Student: The target is the Htaa protein from Jiangella: MHTFPVIVEEWQFACCGEPFAVGDLVHWRLSLTEDDFSLPEAQVTVDVVSGEPIASEHHGDGALLTVQGGPAAGVTAFGPPRPAGVVVSLTGRFAEDHHELVPESVPLTAGRITRVREALVEYVRRDDALVPDPSTWQLRDVRGFTDRTDGPDEPPLFLVDLQRAEV

The starting binder is a nanobody: EVQLVESGGGLVQPGGSLRLSCAASGRISSLDAMSWVRQAPGKGLEWVATIMWSKPLMDYVDSVKGRFTISRDNAKKSLYLQMNSLRAEDTAVYYCAKRDYKKEGEFSRGQGTLVTVSS

Predicted structure:
């Protein structure tokens, strides 16, 4: 089975968005960034080709990246710009967006959900603030995300495995 | 690199209220923390409040608990500080700050917004 992981941030769906579950077909707009969260299960290494840079105050610097092979071949995402037309390797992670943080010019990715995991992390006190401790990540298989409110006991992230589907 | 712009400061009488805003541009990680810090005239920086970017987990310095509320709007990449029951000792330049969860001791911050609490 050719699948790739996508991070779904809980806040994206707490206010709005449709519930999702294993077996669903989704059409998601994706980012690809180099932040790995110290969570190896979310990390991908992909070959990409970049379009021209897109700069805006809302989106920051970025470009349309198109994945060139592997389970995510043909996936488009908003990510760090690279020299246009050159295949380069990028290590990072995919994330879903439906709040216009990824430009609308980035095509949707169609995929079937094959696995959903909650990603929980413990917080520790450091100086005068709480910070997450990435060494404490725990993953738990679940059927999906149902209508929930953004709360202190909710996981910050879901890890969703997608199998690409024809758009 | 994130850019942060604070607004909403001004002159207010003791007991009054103000709401500070911070607009971010650039990337904020789901594990990052956003904070308000302040600097009173002639003093060093003092941490005021922190909220996690992807979770409503907040913490406050004791002197502002019950009076100040930190909040965020992730879709707008914005951070807020509602300040009620203001006191003369709250007079300071207030800065919005981003703490990278991987980098100890370093914060990105904006130019600040001045809050003056005076009769």
């Amino acid at each position: 089975m050719h699948t790739f992981p996508v991070i779904v941030e809980e806040w994206q769906f707490a206010c709005c968005g449709e519930p999702f579950a294993v077996g669903d077909l989704v059409h998601w707009r994706l980012s690809l960034t180099e932040d790995d969260f110290s969570l190896p299960e979310a990390q991908v290494t992909v070959d990409v080709v970049s379009g021209e840079p897109i700069a805006s105050e809302h989106h920051g610097d970025g470009a349309l990246l198109t994945v060139q092979g592997g389970p995510a071949a043909g996936v488009t995402a908003f990510g760090p710009p690279r020299p246009a037309g050159v295949v380069v390797s990028l290590t990072g992670r995919f994330a879903e967006d439906h709040h216009e943080l990824v430009p609308e010019s980035v095509p949707l990715t169609a995929g079937r959900i094959t696995r959903v995991r909650e990603a929980l992390v413990e917080y520790v006190r450091r100086d005068d603030a709480l910070v997450p401790d990435p060494s404490t990540w725990q993953l738990r298989d679940v059927r999906g995300f149902t209508d929930r409110t953004d709360g202190p006991d909710e996981p910050p992230l879901f890890l969703v495995d997608l199998q690409r589907a024809e758009v | 690199e994130v850019q942060l712009v604070e607004s909403g400061g001004g002159l207010v009488q003791p007991g009054g209220s103000l709401r500070l805003s911070c607009a971010a541009s650039g990337r904020i990680s789901s594990l990052d923390a956003m904070s308000w810090v302040r600097q009173a005239p002639g003093k060093g920086l003092e941490w005021v409040a922190t909220i996690m970017w992807s979770k409503p987990l907040m913490d406050y310095v004791d002197s502002v608990k019950g009076r100040f509320t930190i909040s965020r709007d992730n879709a707008k990449k914005s951070l807020y500080l509602q300040m009620n029951s203001l006191r003369a000792e709250d007079t300071a330049v207030y800065y919005c700050a981003k703490r990278d969860y991987k980098k100890e001791g370093e914060f990105s911050r904006g130019q600040g917004t001045l809050v003056t609490v005076s009769s």

Where do they meet?

Tutor: All structures and binding outcomes here are computed predictions, not measurements. Numbering runs sequentially along each chain, without an antibody scheme. In the binder's CDR1 loop, Leu31 rests against target Phe37, Pro132 and Trp137. CDR2 covers target Tyr123 and Leu130, while CDR3 reaches the target's acidic Asp35 and Asp36.

Student: With the starting binder as the reference, what does Pro56Leu in CDR2 do?

Tutor: Predicted affinity decreases. Proline touches target Pro152, but the mutant cannot be placed reliably, so its contacts are unknown. Leucine may fit this loop poorly.

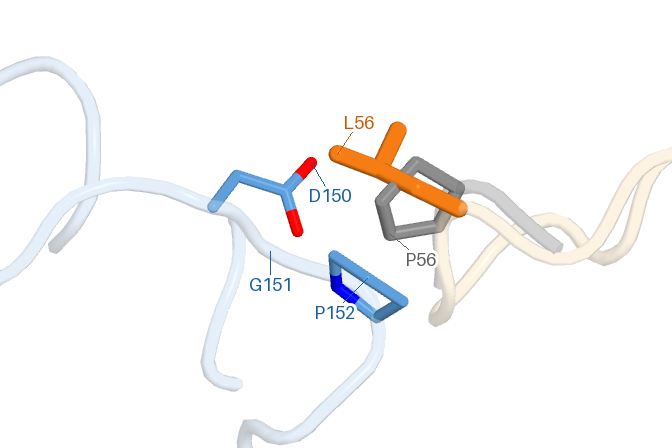
Pro56Leu is overlaid on the reference pose near target Pro152, with the old side chain gray, the new one orange and target residues blue. In every panel, a dashed line is a polar contact in that particular model; the description keeps to bonds found in a majority of the models.

Student: What about Ser29Lys with Asp59His?

Tutor: The pair is predicted to weaken binding. In the reference, Ser29 in CDR1 hydrogen-bonds to target Asp35, and Asp59 in CDR2 forms a salt bridge with target Arg125. The mutant's pose is uncertain, and disrupting either pairing could be responsible.

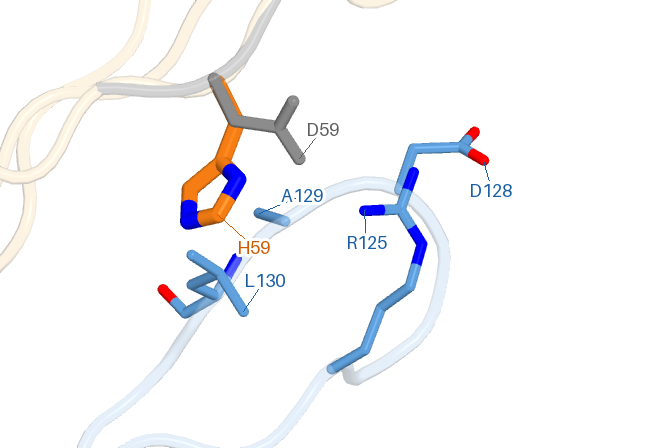
Asp59His is overlaid on the reference pose near target Arg125 and Asp128.

Student: And Ser30Leu in CDR1?

Tutor: Predicted affinity increases, making this mutant the reference. Serine hydrogen-bonds to target Glu9 and touches Phe37. Leucine gives up the bond but touches both residues and also target Leu157, so added nonpolar contact probably outweighs the loss. Binder Ser54 also switches its hydrogen bond from target Glu9 to Tyr123.

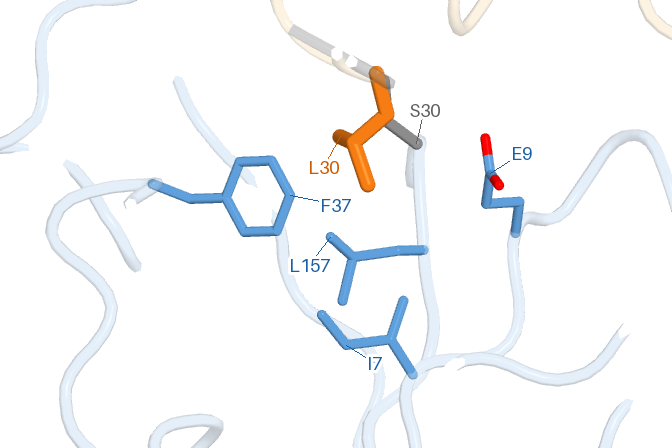
Ser30Leu is shown with target Glu9, Phe37 and Leu157.

Student: How do Met52Val and Pro56Asp fare together in CDR2?

Tutor: They bring a predicted gain, and both enter the reference. Valine keeps methionine's contacts with target Tyr123 and Leu130, while binder Trp47 gains contact with target Arg125, and binder Thr50 with target Leu130. The shorter side chain may let its neighbors settle closer. Position 56 now has no stable target contact as either proline or aspartate, but neither mutation can be credited alone.

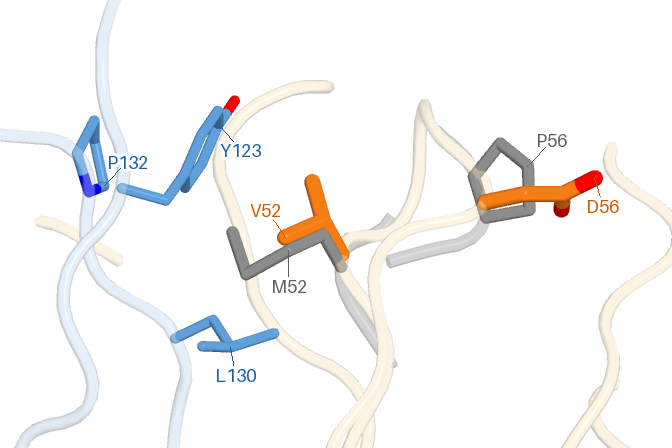
Met52Val and Pro56Asp are shown with target Tyr123, Leu130 and Pro132.

Student: What happens with Leu30Ser and Met58Thr?

Tutor: The modelled interaction gets weaker. Serine regains its hydrogen bond to target Glu9 but lacks leucine's contacts with target Phe37 and Leu157. Position 58 in CDR2 only grazes target Leu130 either way, so losing leucine is the likelier cause.

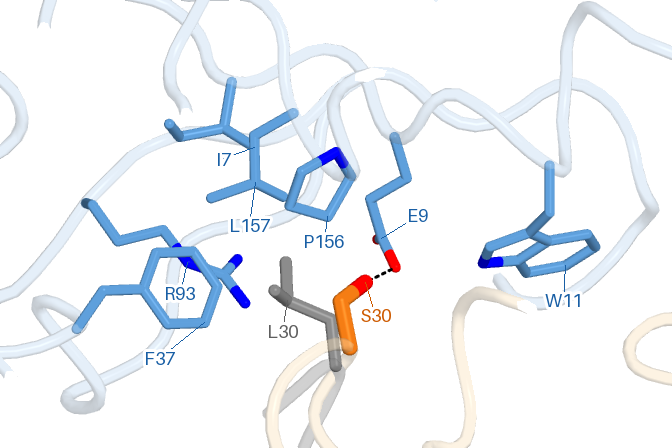
Leu30Ser is shown with target Glu9, Phe37 and Leu157.

Student: What does Ser29Trp do?

Tutor: It gives a predicted loss. Tryptophan lies against target Thr33 and Asp35, but serine's hydrogen bond to Asp35 is gone. This acidic spot seems to prefer a small polar partner.

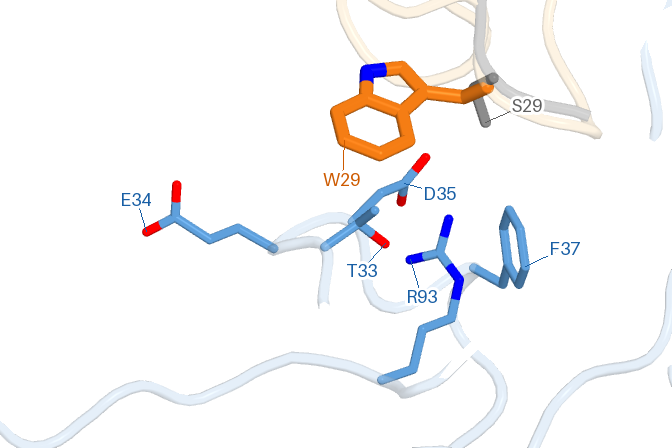
Ser29Trp is shown with target Thr33, Asp35 and Phe37.

Student: And Lys55His in CDR2?

Tutor: The modelled interaction gets stronger, and His55 joins the reference. Lysine hydrogen-bonds to the backbone of target Glu154, whereas histidine nestles against target Tyr123, Glu154 and Pro156. A compact ring plausibly suits the tyrosine and proline surfaces better than a flexible, charged chain.

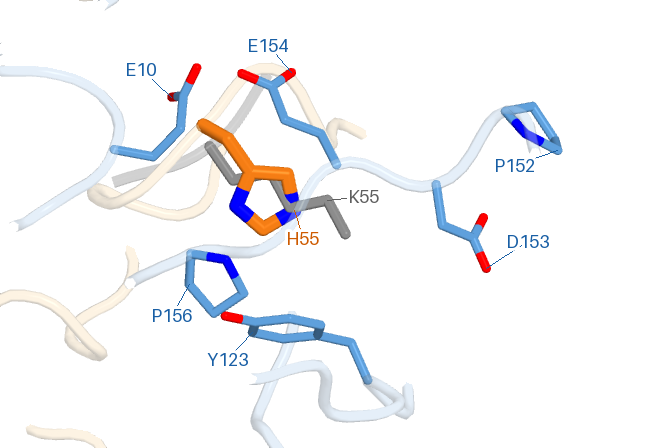
Lys55His is shown with target Tyr123, Glu154 and Pro156.

Student: What comes of Val52Asn?

Tutor: Predicted affinity decreases sharply. Valine sits against target Tyr123 and Leu130, and no reliable pose emerges with asparagine. A polar amide probably pays to shed water on this largely hydrophobic patch.

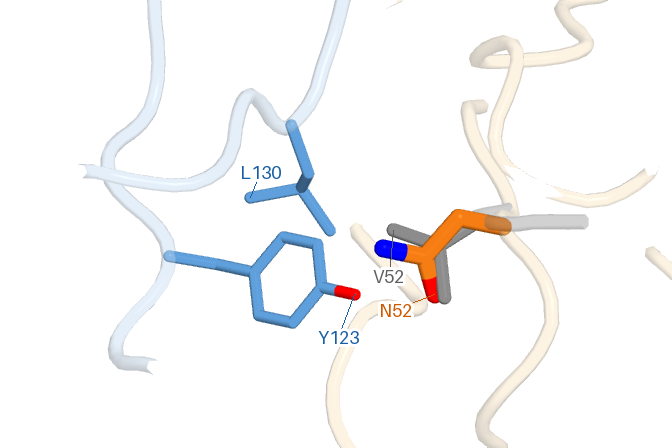
Val52Asn is overlaid on the reference pose beside target Tyr123 and Leu130.

Student: How about Tyr101Asp in CDR3?

Tutor: It is predicted to weaken binding. Tyrosine hydrogen-bonds to the backbone of target Asp36 and touches Asp36, Phe37 and Pro132. Aspartate makes no lasting contact, perhaps because it is short and negative beside an acidic loop. Binder Ser35 also loses its hydrogen bond to the backbone of target Asp128.

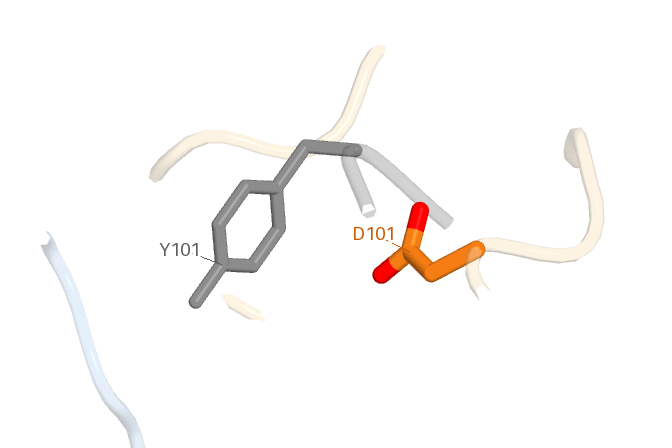
Tyr101Asp is shown with the reference binder overlaid on the mutant's pose and no target residue near enough to draw.

Student: And Asp59Tyr together with Tyr101Lys?

Tutor: The predicted loss is large. The mutations remove both the salt bridge to target Arg125 and the ring that meets target Phe37 and Pro132. The mutant has no dependable pose, and the two effects cannot be separated.

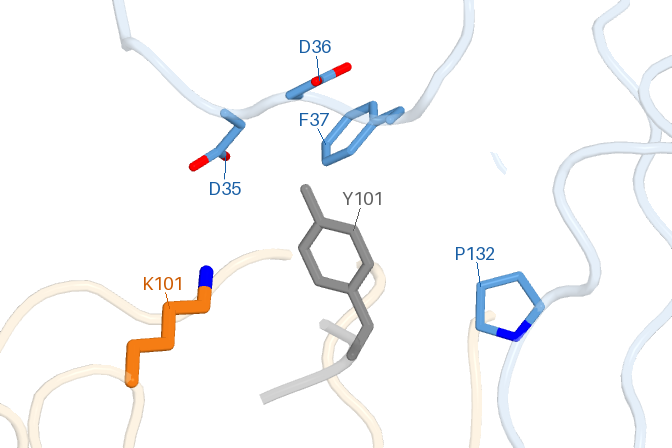
Tyr101Lys is overlaid on the reference pose near target Asp36, Phe37 and Pro132.

Student: What about Ala33Leu in CDR1 with His55Lys?

Tutor: The modelled interaction gets much weaker. Alanine touches target Ala129, whereas leucine meets target Leu130 and Val131. Of histidine's target partners, lysine keeps only Tyr123. Binder Ser29 and Ser35 also lose their hydrogen bonds to the target, suggesting that bulk at position 33 shifts the interface, adding to the cost of removing histidine.

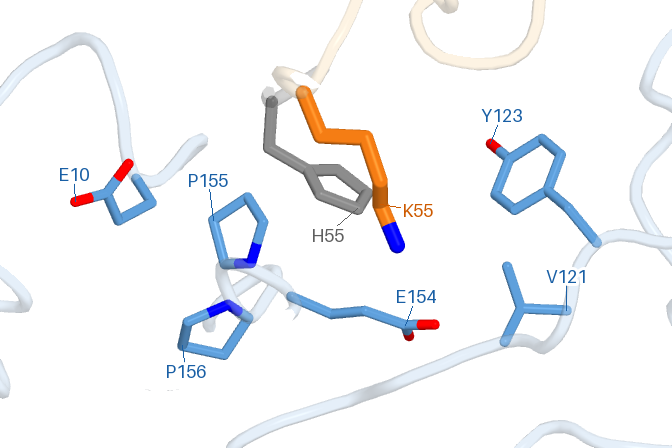
His55Lys is shown with target Tyr123, Glu154 and Pro156.

Student: What does Tyr101Pro do?

Tutor: Predicted affinity falls steeply. Proline retains none of tyrosine's contacts with target Asp36, Phe37 and Pro132, and binder Ser35 and Ser54 lose hydrogen bonds to the target. Besides removing the aromatic ring, proline may distort CDR3 by restricting its backbone.

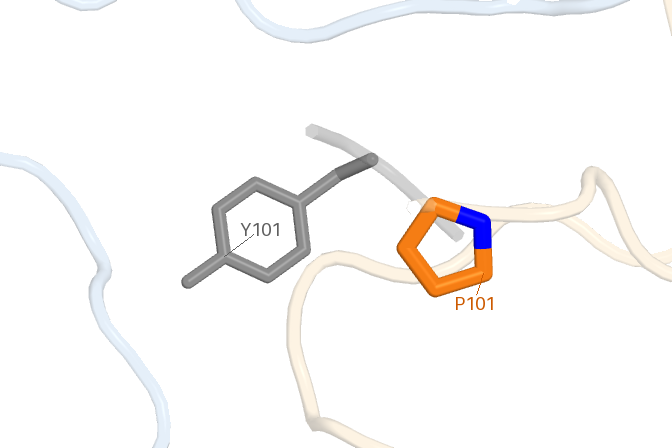
Tyr101Pro is shown with the reference binder overlaid on the mutant's pose and no target residue near enough to draw.

Student: How does Ser29Lys fare with Ala33Trp?

Tutor: Together they are predicted to weaken binding greatly. The small original residues meet target Asp35 and Ala129, respectively. Larger ones may crowd these spots, though the mutant's placement is too uncertain to show it.

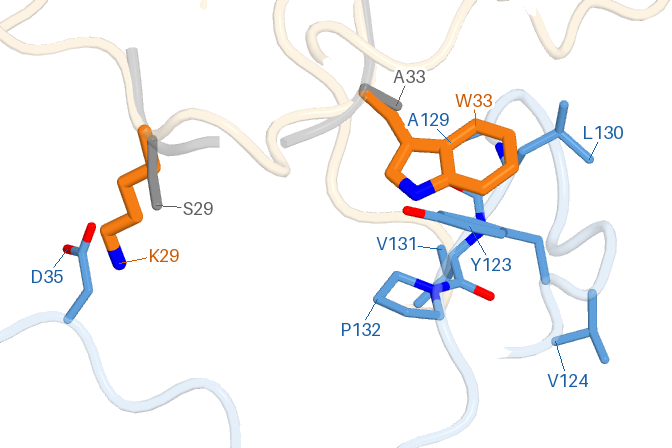
Ser29Lys and Ala33Trp are overlaid on the reference pose near target Asp35, Ala129 and Leu130.

Student: And Ile28Thr with Leu30Ser in CDR1?

Tutor: There is a large predicted loss. In the reference, Leu30 touches target Glu9 and Leu157, while Ile28 has no consistent target contact. The mutant lacks a trustworthy pose. Losing leucine probably contributes, and isoleucine might help shape the loop.

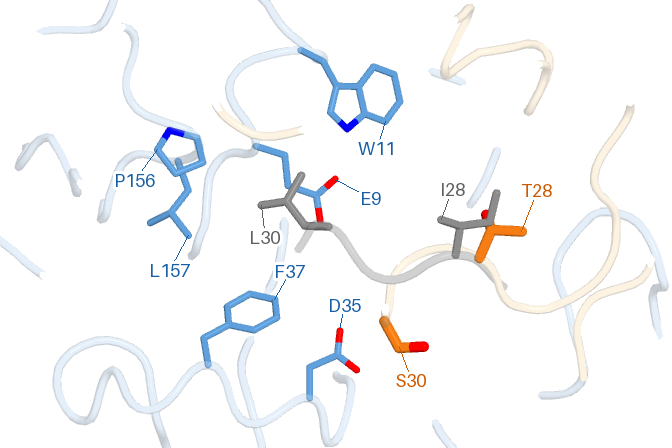
Ile28Thr and Leu30Ser are overlaid on the reference pose near target Glu9, Phe37 and Leu157.

Student: What about Val52Ile?

Tutor: Predicted affinity decreases greatly. Isoleucine touches target Tyr123 and Leu130 just as valine does, so its own contacts do not explain this. Elsewhere, binder Ala33 and Thr50 lose contact with target Ala129, and binder Ser35 loses its bond to target Asp128. One extra carbon may be enough to nudge that target loop away.

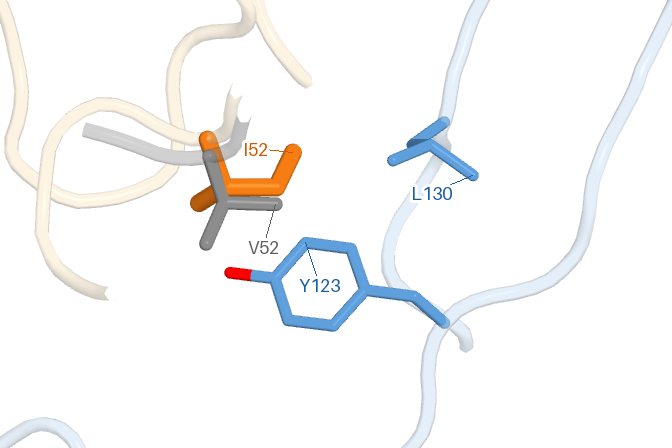
Val52Ile is shown with target Tyr123 and Leu130.

Student: Which design ranks best overall?

Tutor: The one carrying Ser30Leu, Met52Val, Lys55His and Pro56Asp. Its predicted affinity is far above the starting binder's, and its interface is modelled with moderate confidence. Its sequence is: EVQLVESGGGLVQPGGSLRLSCAASGRISLLDAMSWVRQAPGKGLEWVATIVWSHDLMDYVDSVKGRFTISRDNAKKSLYLQMNSLRAEDTAVYYCAKRDYKKEGEFSRGQGTLVTVSS

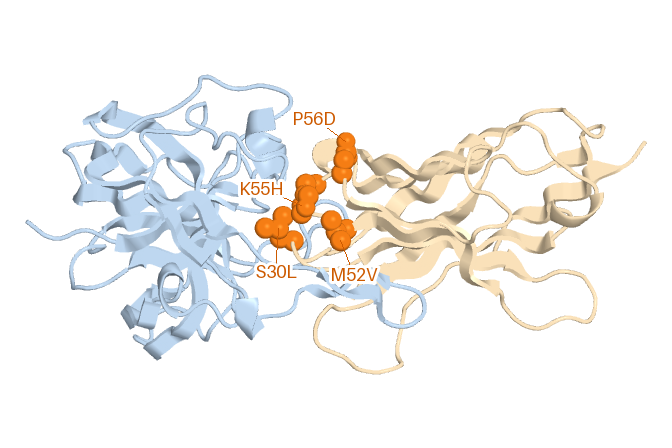
The whole complex shows the target in pale blue and the binder in pale orange, with binder Leu30, Val52, His55 and Asp56 as orange spheres.

Student: So what does this target want from a binder?

Tutor: The predictions favor closely fitted nonpolar side chains: binder Leu30 against target Leu157, and binder Val52 against target Tyr123 and Leu130. They also favor rings, with binder His55 beside target Tyr123 and Pro156, and binder Tyr101 joining Leu31 at target Phe37 and Pro132. Ser29 suits target Asp35. Small Ala33 beside target Ala129 and acidic Asp59 opposite target Arg125 also look worth keeping, though that evidence comes from double mutants. The predictions argue against bulk at binder positions 29 and 33, serine at 30, aspartate or proline at 101, and polar asparagine or even the slightly larger isoleucine at 52.